The surface this binder is modelled to cover, on an S24 family peptidase from Planomonospora, is a patch of tryptophans accompanied by charged and polar side chains. It offers broad aromatic rings to lean against, along with partners for hydrogen bonds and salt bridges. The binder is a helical miniprotein of 79 residues.

Target sequence: MVHHRPYSPAEGRRRRGLTPVRVRVEGDSMLPALRPGDWLWVRRGAPVRPGDLVLARLPSEESRLIVKRAAWRDGDGWWVESDNQRAPGRRDSWDFGPVPVLGRVVARYRPPLSWPTFFRAR

Starting binder: MSEVTEEYYRQIERFEGRGPPTMVALRGFFSALYADGEREDADYYFEKFSALLPPERRASLERQVRLLEEIYDEERARR

Modelled complex:
């Protein structure tokens, strides 16, 4: 029997997931739920249900990763949709059909307001 | 009528006994109809296709068509 033990003391079995993926939201296609600059934690292999935020692969652009809302399962992939249907350049399954889903967003971290423009209500 | 819209009509005519259009095709079709101002046909085909779709797909089509209507109503008011 051969196995690897590089360093981790918590050697629990990880049947469904590997290292979580962290991605930063860019653009406004998922407003209002996600803002540009939000950080997302994605659990690969997590079960996906309609309405979940998911990390998916854009089929026509060399493995570009996108964040969309899962609408329904379609074959081995998902029909996914942008929350902000008015965003310029919005693209989702209405444009490219169902896509492979890599994982489910399980947490969002919104960084503190450290930039001057965020409190311009003056 | 634009060439894009004419192609969508030809594809939709194949639906008449060949199976339902894909959701991607439906979006393209309705986008072309609204861009060309073909509102009577848009209403007719919306009723026709939405009746054939499962609830989650029907709801998604309704949202898309409503958005198209809003977009192109704003353009008409601008003129």
């Amino acid at each position: 029997m051969v196995h690897h033990r590089p360093y981790s003391p918590a050697e629990g079995r990880r049947r469904r997931g590997l290292t979580p993926v962290r991605v930063r939201v860019e653009g406004d296609s998922m407003l209002p739920a996600l803002r540009p600059g939000d950080w997302l934690w994605v659990r690969r292999g997590a079960p996906v249900r309609p309405g979940d935020l998911v990390l998916a692969r854009l089929p026509s652009e060399e493995s570009r990763l996108i964040v969309k809302r899962a609408a329904w399962r379609d074959g081995d992939g998902w029909w996914v949709e942008s929350d902000n249907q008015r965003a310029p350049g919005r693209r989702d399954s209405w444009d490219f059909g169902p896509v492979p889903v890599l994982g489910r967003v399980v947490a969002r971290y919104r960084p503190p307001l450290s930039w001057p423009t965020f409190f311009r209500a003056r | 009528m634009s060439e894009v819209t004419e192609e969508y009509y030809r594809q939709i005519e194949r639906f008449e006994g060949r199976g339902p259009p894909t959701m991607v095709a439906l979006r393209g079709f309705f986008s072309a109809l609204y861009a060309d101002g073909e509102r009577e046909d848009a209403d007719y085909y919306f009723e026709k296709f939405s009746a054939l779709l499962p609830p989650e797909r029907r709801a998604s089509l309704e949202r898309q068509v409503r958005l198209l209507e809003e977009i192109y109503d704003e353009e008409r008011a601008r003129r």

On the target, strands supply Trp72, Trp79 and Glu81, a helical stretch carries Trp94 and Asp95, and loops add Gln85, Arg86 and Arg90. Nothing here is measured at the bench: the structures and the effects on binding are all computed.

## Positions 27 and 56

The first variant puts tyrosine in place of the binder's Arg27 and aspartate in place of Glu56, and predicted binding is weaker. The swaps remove a positive charge from helix 2 and shorten an acid in helix 4. Neither the start nor the variant can be placed reliably on the target, so contacts offer no explanation.

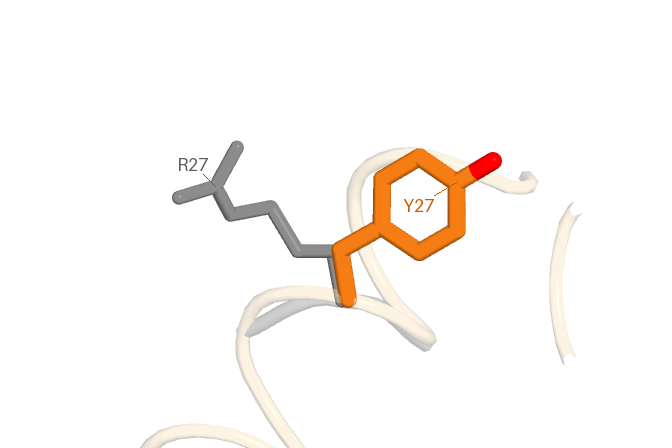
Tyrosine in place of binder Arg27, with the old binder overlaid on the new pose; old side chains are gray, new ones orange, and target residues, when near enough to draw, blue. Here and below, any dashes link polar atoms that lie close in one sampled model; the text follows the consensus of the predictions, so the two can differ.

## Positions 23 and 57

With alanine in place of Met23 and isoleucine in place of Arg57, the binder scores below the start. Helix 2 loses a long hydrophobic side chain, and helix 4 trades a charge for a branched one. How it sits on the target remains uncertain.

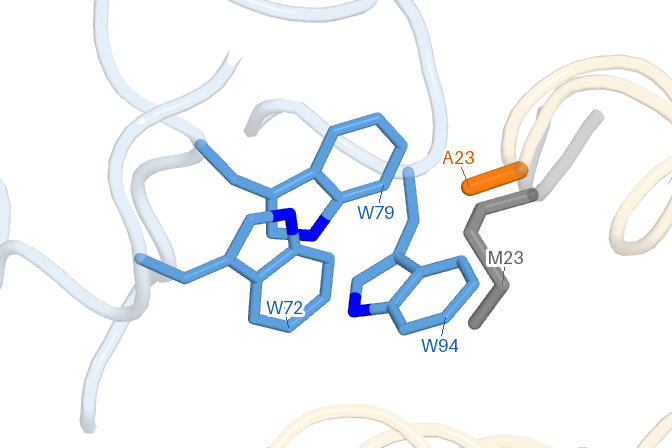
Alanine in place of binder Met23, with target Trp72, Trp79 and Trp94.

## Position 32

Serine in place of Ala32, in the binder's helix 2, is expected to hurt. There is no trustworthy interface to inspect, but serine favors helices less than alanine does, so the cost may lie in the fold.

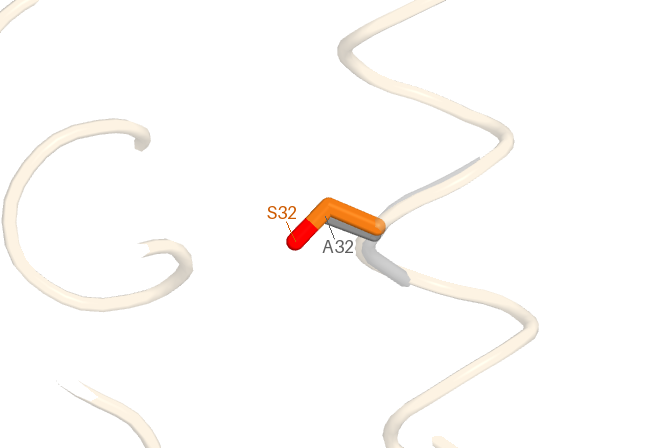
Serine in place of binder Ala32, with the old binder overlaid on the new pose.

## Positions 56 and 60

For aspartate in place of Glu56 and glutamate in place of Ser60, the predicted effect is negative. The binder's helix 4 becomes more acidic, but without a settled binding position I cannot tie that to any target residue.

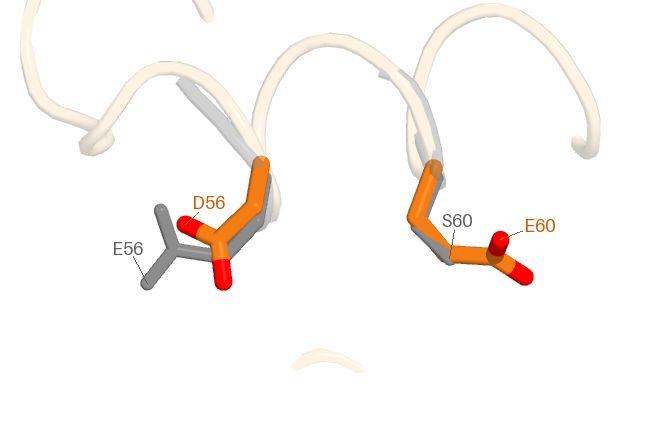
Glutamate in place of binder Ser60 and aspartate in place of Glu56, with the old binder overlaid on the new pose.

## Positions 23 and 63

Isoleucine in place of Met23 and serine in place of Arg63 weaken predicted binding. The binder gets a stiffer hydrophobic side chain in helix 2 and loses a positive charge in helix 4. Its placement is still unresolved, and the start remains the best design so far.

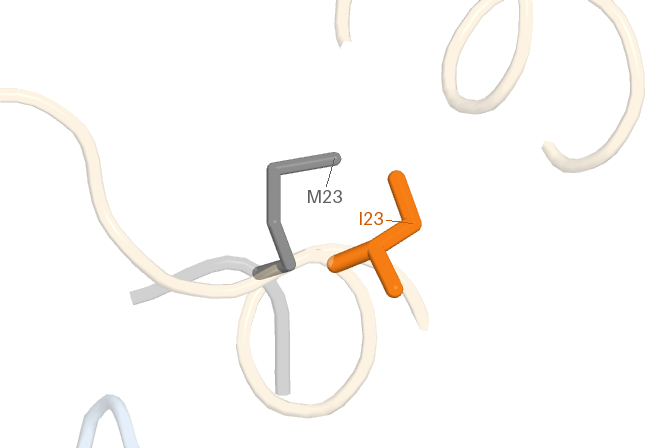
Isoleucine in place of binder Met23, with the old binder overlaid on the new pose.

## Positions 20 and 64

With alanine in place of Pro20 and lysine in place of Gln64, predicted binding is stronger, and both swaps are carried forward. The binder now takes a credible position on the target. Its Lys64, in helix 4, hydrogen bonds to target Gln85 and lies against target Trp94.

Lysine plausibly suits this spot because its long hydrocarbon stem can cover an aromatic ring while its amino group reaches a polar partner. Ala20, in a binder loop, has no persistent contact, although removing a proline could let that loop settle differently. The swaps arrive together, so neither earns the credit alone.

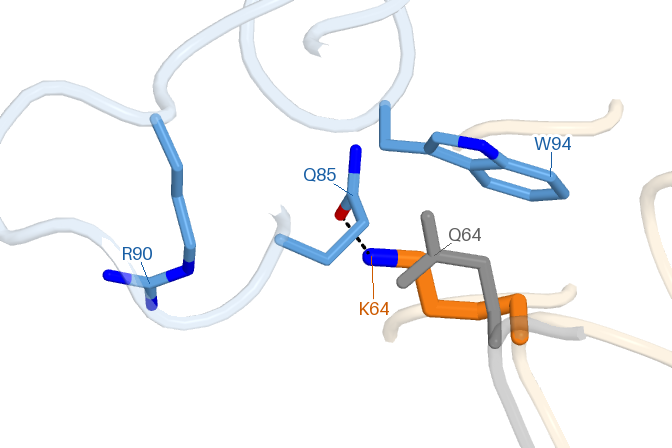
Lysine in place of binder Gln64, with target Gln85, Arg90 and Trp94.

## Positions 27 and 56 on the new background

Tyrosine in place of Arg27 and aspartate in place of Glu56 return, and the variant scores below the best design so far. This time we can see what is at stake. Binder Arg27 rests on target Trp94, hydrogen bonds to its backbone and forms a salt bridge with target Asp95, while binder Glu56 leans on target Trp72.

After the swaps, the placement becomes unreliable. Tyrosine lacks arginine's charge and aspartate has less reach than glutamate, so either could be responsible.

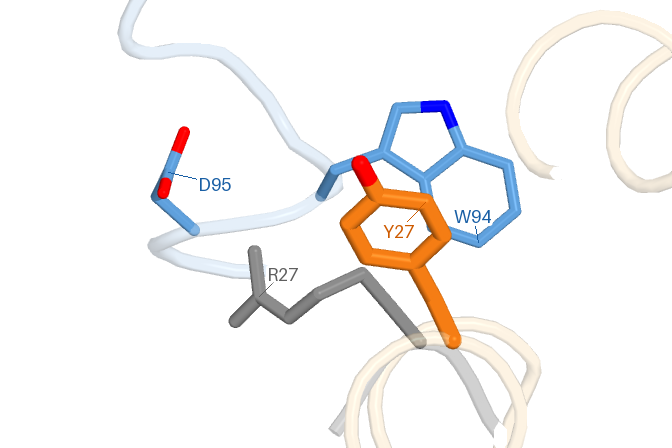
Tyrosine in place of binder Arg27, overlaid on the earlier pose beside target Trp94 and Asp95.

## Position 16

Aspartate in place of Glu16 is expected to help, and it joins the best design so far. This binder loop residue has no consistent contact with the target before or after. The gain belongs to this swap alone, yet the contacts do not explain it; perhaps the shorter acid better suits the loop's shape.

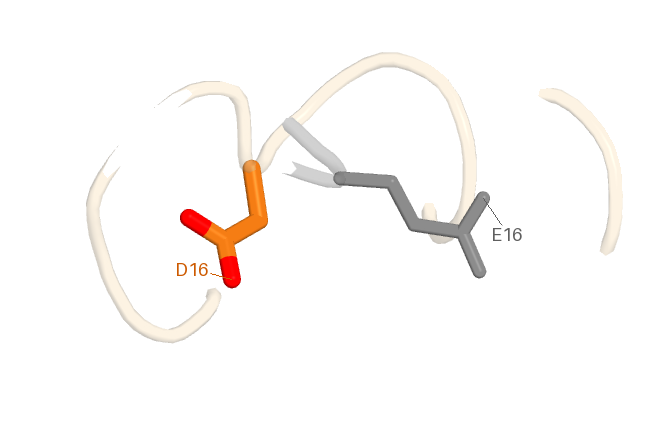
Aspartate in place of binder Glu16, with no target residue near enough to draw.

## Positions 64 and 75

Tyrosine in place of Lys64 and alanine in place of Glu75, both in the binder's helix 4, make predicted binding far weaker. The variant no longer has a dependable position on the target. Beforehand, Glu75 has no regular partner, whereas Lys64 engages target Gln85 and Trp94. I therefore suspect position 64, where a rigid ring may be unable to serve both partners, though the pair cannot prove it.

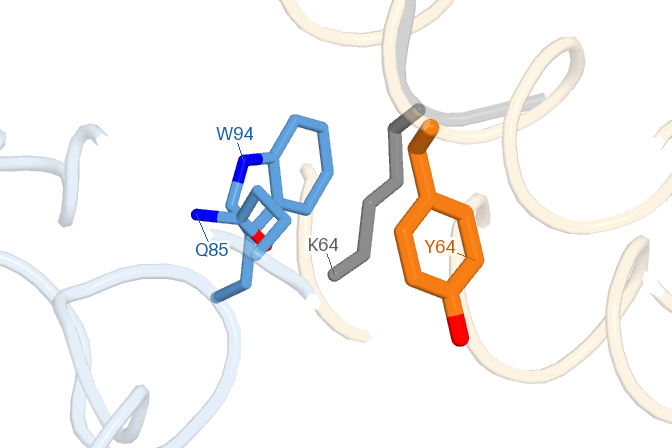
Tyrosine in place of binder Lys64, overlaid on the earlier pose beside target Gln85 and Trp94.

## Positions 12 and 49

For valine in place of Ile12 and tyrosine in place of Phe49, the predicted effect is positive, and both are kept. They sit in the binder's helices 1 and 3, and neither position holds a lasting target contact before or after. One loses a methyl group and the other gains a hydroxyl, which might adjust how the helices fit together.

Meanwhile, binder Arg27 loses its salt bridge to target Asp95. The contacts do not account for the gain, but they suggest that this bridge is dispensable.

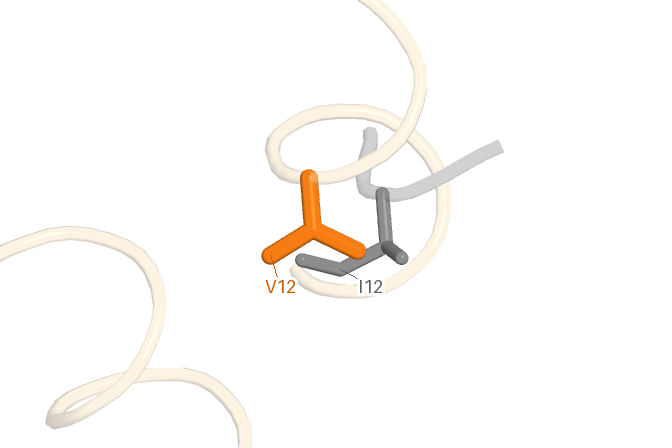
Valine in place of binder Ile12, with no target residue near enough to draw.

## Positions 9 and 59

With arginine in place of both Tyr9 and Ala59, the variant scores far below the best design so far. These binder positions, in helices 1 and 4, have no stable target contact in either design, so the cause is not visible at the interface. Losing an aromatic side chain could loosen the fold, or the added positive charge could be unwelcome near a site that has its own arginines.

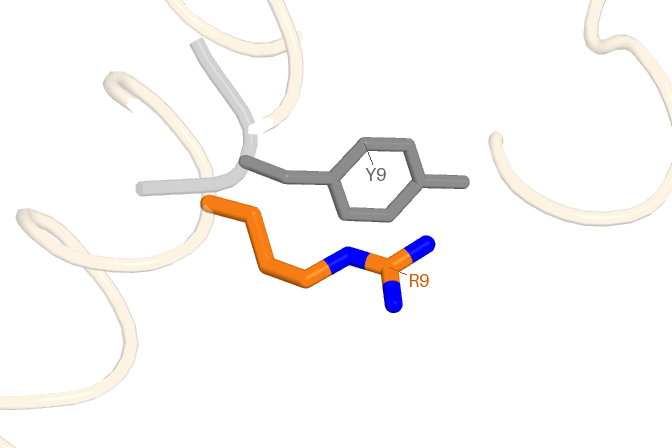
Arginine in place of binder Tyr9, with no target residue near enough to draw.

## Positions 23 and 57 on the new background

Alanine in place of Met23 and isoleucine in place of Arg57 are tried again, and predicted binding is much weaker. In the best design so far, binder Met23 nestles among target Trp72, Trp79 and Trp94, and binder Arg57 lies against Trp72. The variant cannot be positioned with confidence.

Alanine is probably too small to span those rings, and isoleucine may lack arginine's reach. Both swaps alter partners of Trp72, and their effects cannot be separated.

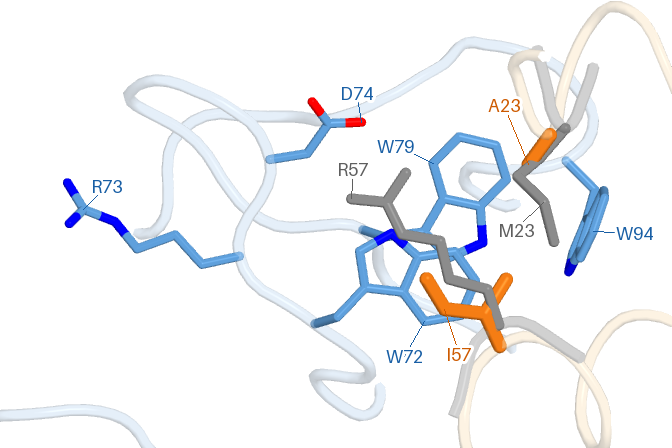
Alanine in place of binder Met23 and isoleucine in place of Arg57, with target residues including Trp72, Trp79 and Trp94.

## Positions 24 and 27

Proline in place of Val24 and tyrosine in place of Arg27 are expected to hurt badly. Binder Pro24 still touches target Trp79, as valine does, and Tyr27 still meets target Trp94, but the hydrogen bond to the Trp94 backbone is gone.

Simply touching the tryptophans seems insufficient. The missing bond may matter, which fits the poorer showing of every variant with Tyr27. However, that swap never appears alone, and here proline could also distort helix 2.

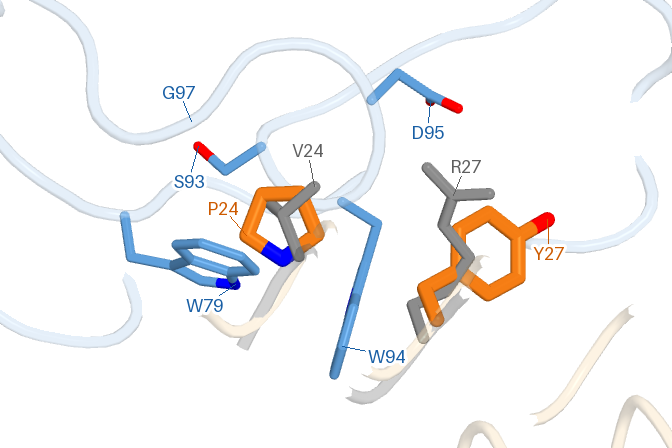
Proline in place of binder Val24 and tyrosine in place of Arg27, with target residues including Trp79, Trp94 and Asp95.

## Position 70

Serine in place of Glu70, in the binder's helix 4, has a negative predicted effect. Glutamate forms a salt bridge with target Arg86, and serine keeps only a hydrogen bond to it. As a lone swap, this is good evidence that the model prefers an opposite charge facing Arg86 over a short, neutral partner.

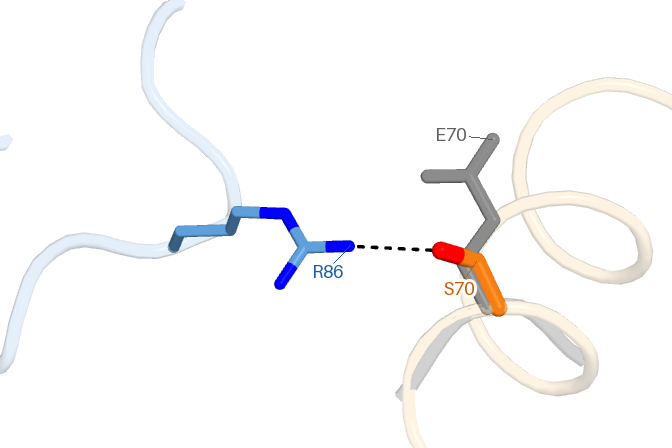
Serine in place of binder Glu70, with target Arg86.

## Positions 23 and 61

Phenylalanine in place of Met23 and valine in place of Leu61 leave predicted binding far weaker. Before the swaps, binder Met23 contacts the target's tryptophan cluster, and Leu61 presses on target Trp94 from helix 4. Afterward, no convincing arrangement emerges.

Phenylalanine may be too bulky and valine too short. Variants with alanine, isoleucine and phenylalanine at position 23 all fare worse, hinting that methionine's length and flexibility matter, though each carries a second swap.

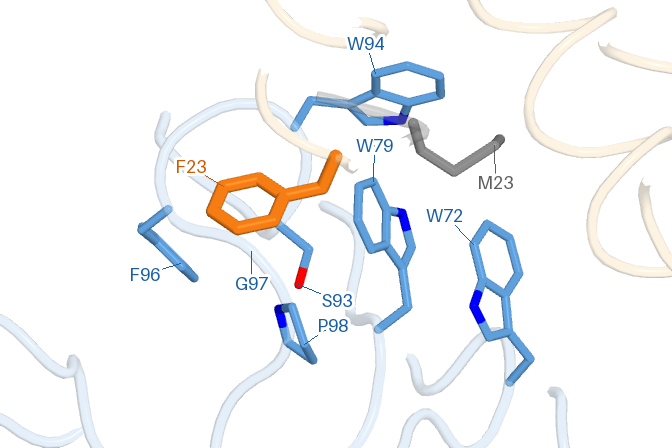
Phenylalanine in place of binder Met23, with target residues including Trp72, Trp79, Trp94 and Phe96.

## Positions 57 and 64

With valine in place of Arg57 and glutamate in place of Lys64, the binder scores far below the best design so far. Its placement turns uncertain, so neither Arg57's contact with target Trp72 nor Lys64's contacts with target Gln85 and Trp94 have a dependable replacement.

Lys64 sits near the like charge of target Arg90, so an acid there might look attractive. But target Glu81 is also in the neighborhood and could repel it, while valine at 57 is short and poorly suited to a helix. Either swap could drive the loss.

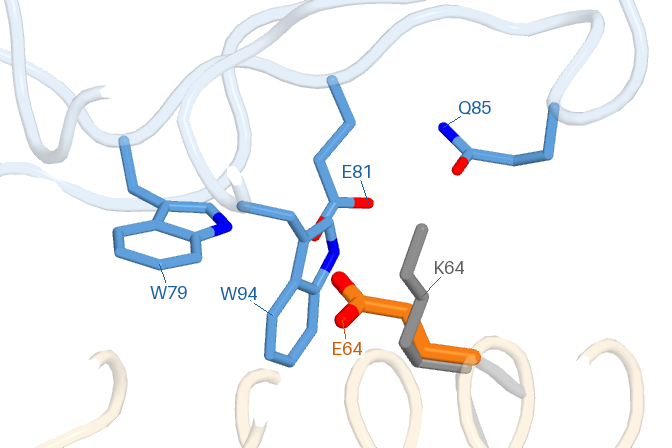
Glutamate in place of binder Lys64, overlaid on the earlier pose beside target Trp79, Glu81, Gln85 and Trp94.

## What this target wants

The best design overall carries Val12, Asp16, Ala20, Tyr49 and Lys64. Its predicted binding is far stronger than the start's, with moderate confidence in the modelled interface.

Final binder: MSEVTEEYYRQVERFDGRGAPTMVALRGFFSALYADGEREDADYYFEKYSALLPPERRASLERKVRLLEEIYDEERARR

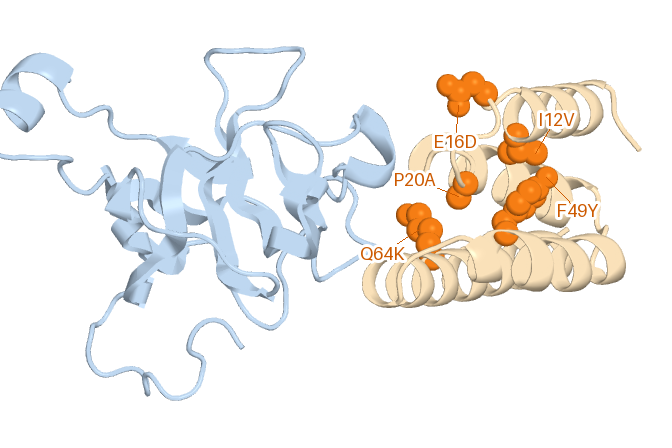
The final complex, with the target pale blue, the binder pale orange and the side chains that differ from the start as orange spheres.

The predictions favor covering the target's tryptophans from helices 2 and 4, with aliphatic side chains and the stems of long charged ones. Flexible Met23 lies among the rings, Val24 meets Trp79, Glu56 and Arg57 meet Trp72, and Leu61 meets Trp94. Binder Arg27 and Lys64 combine contact with Trp94 and a hydrogen bond, to its backbone and to target Gln85 respectively.

Around that core, they favor complementary polar partners. Binder Ser60 hydrogen bonds to target Glu81, and Arg63 forms a salt bridge with it. Binder Glu70 and Glu74 pair with target Arg86, while Leu67 rests against target Gln85 and Arg86. Conservative swaps outside the contact surface can also help.

They disfavor trading the acid at 70 for serine. With the caution due to paired swaps, they also disfavor aromatic rings at 23, 27 or 64, shorter side chains at 23, 56, 57 or 61, proline at 24, an acid at 64, and added arginines at 9 and 59.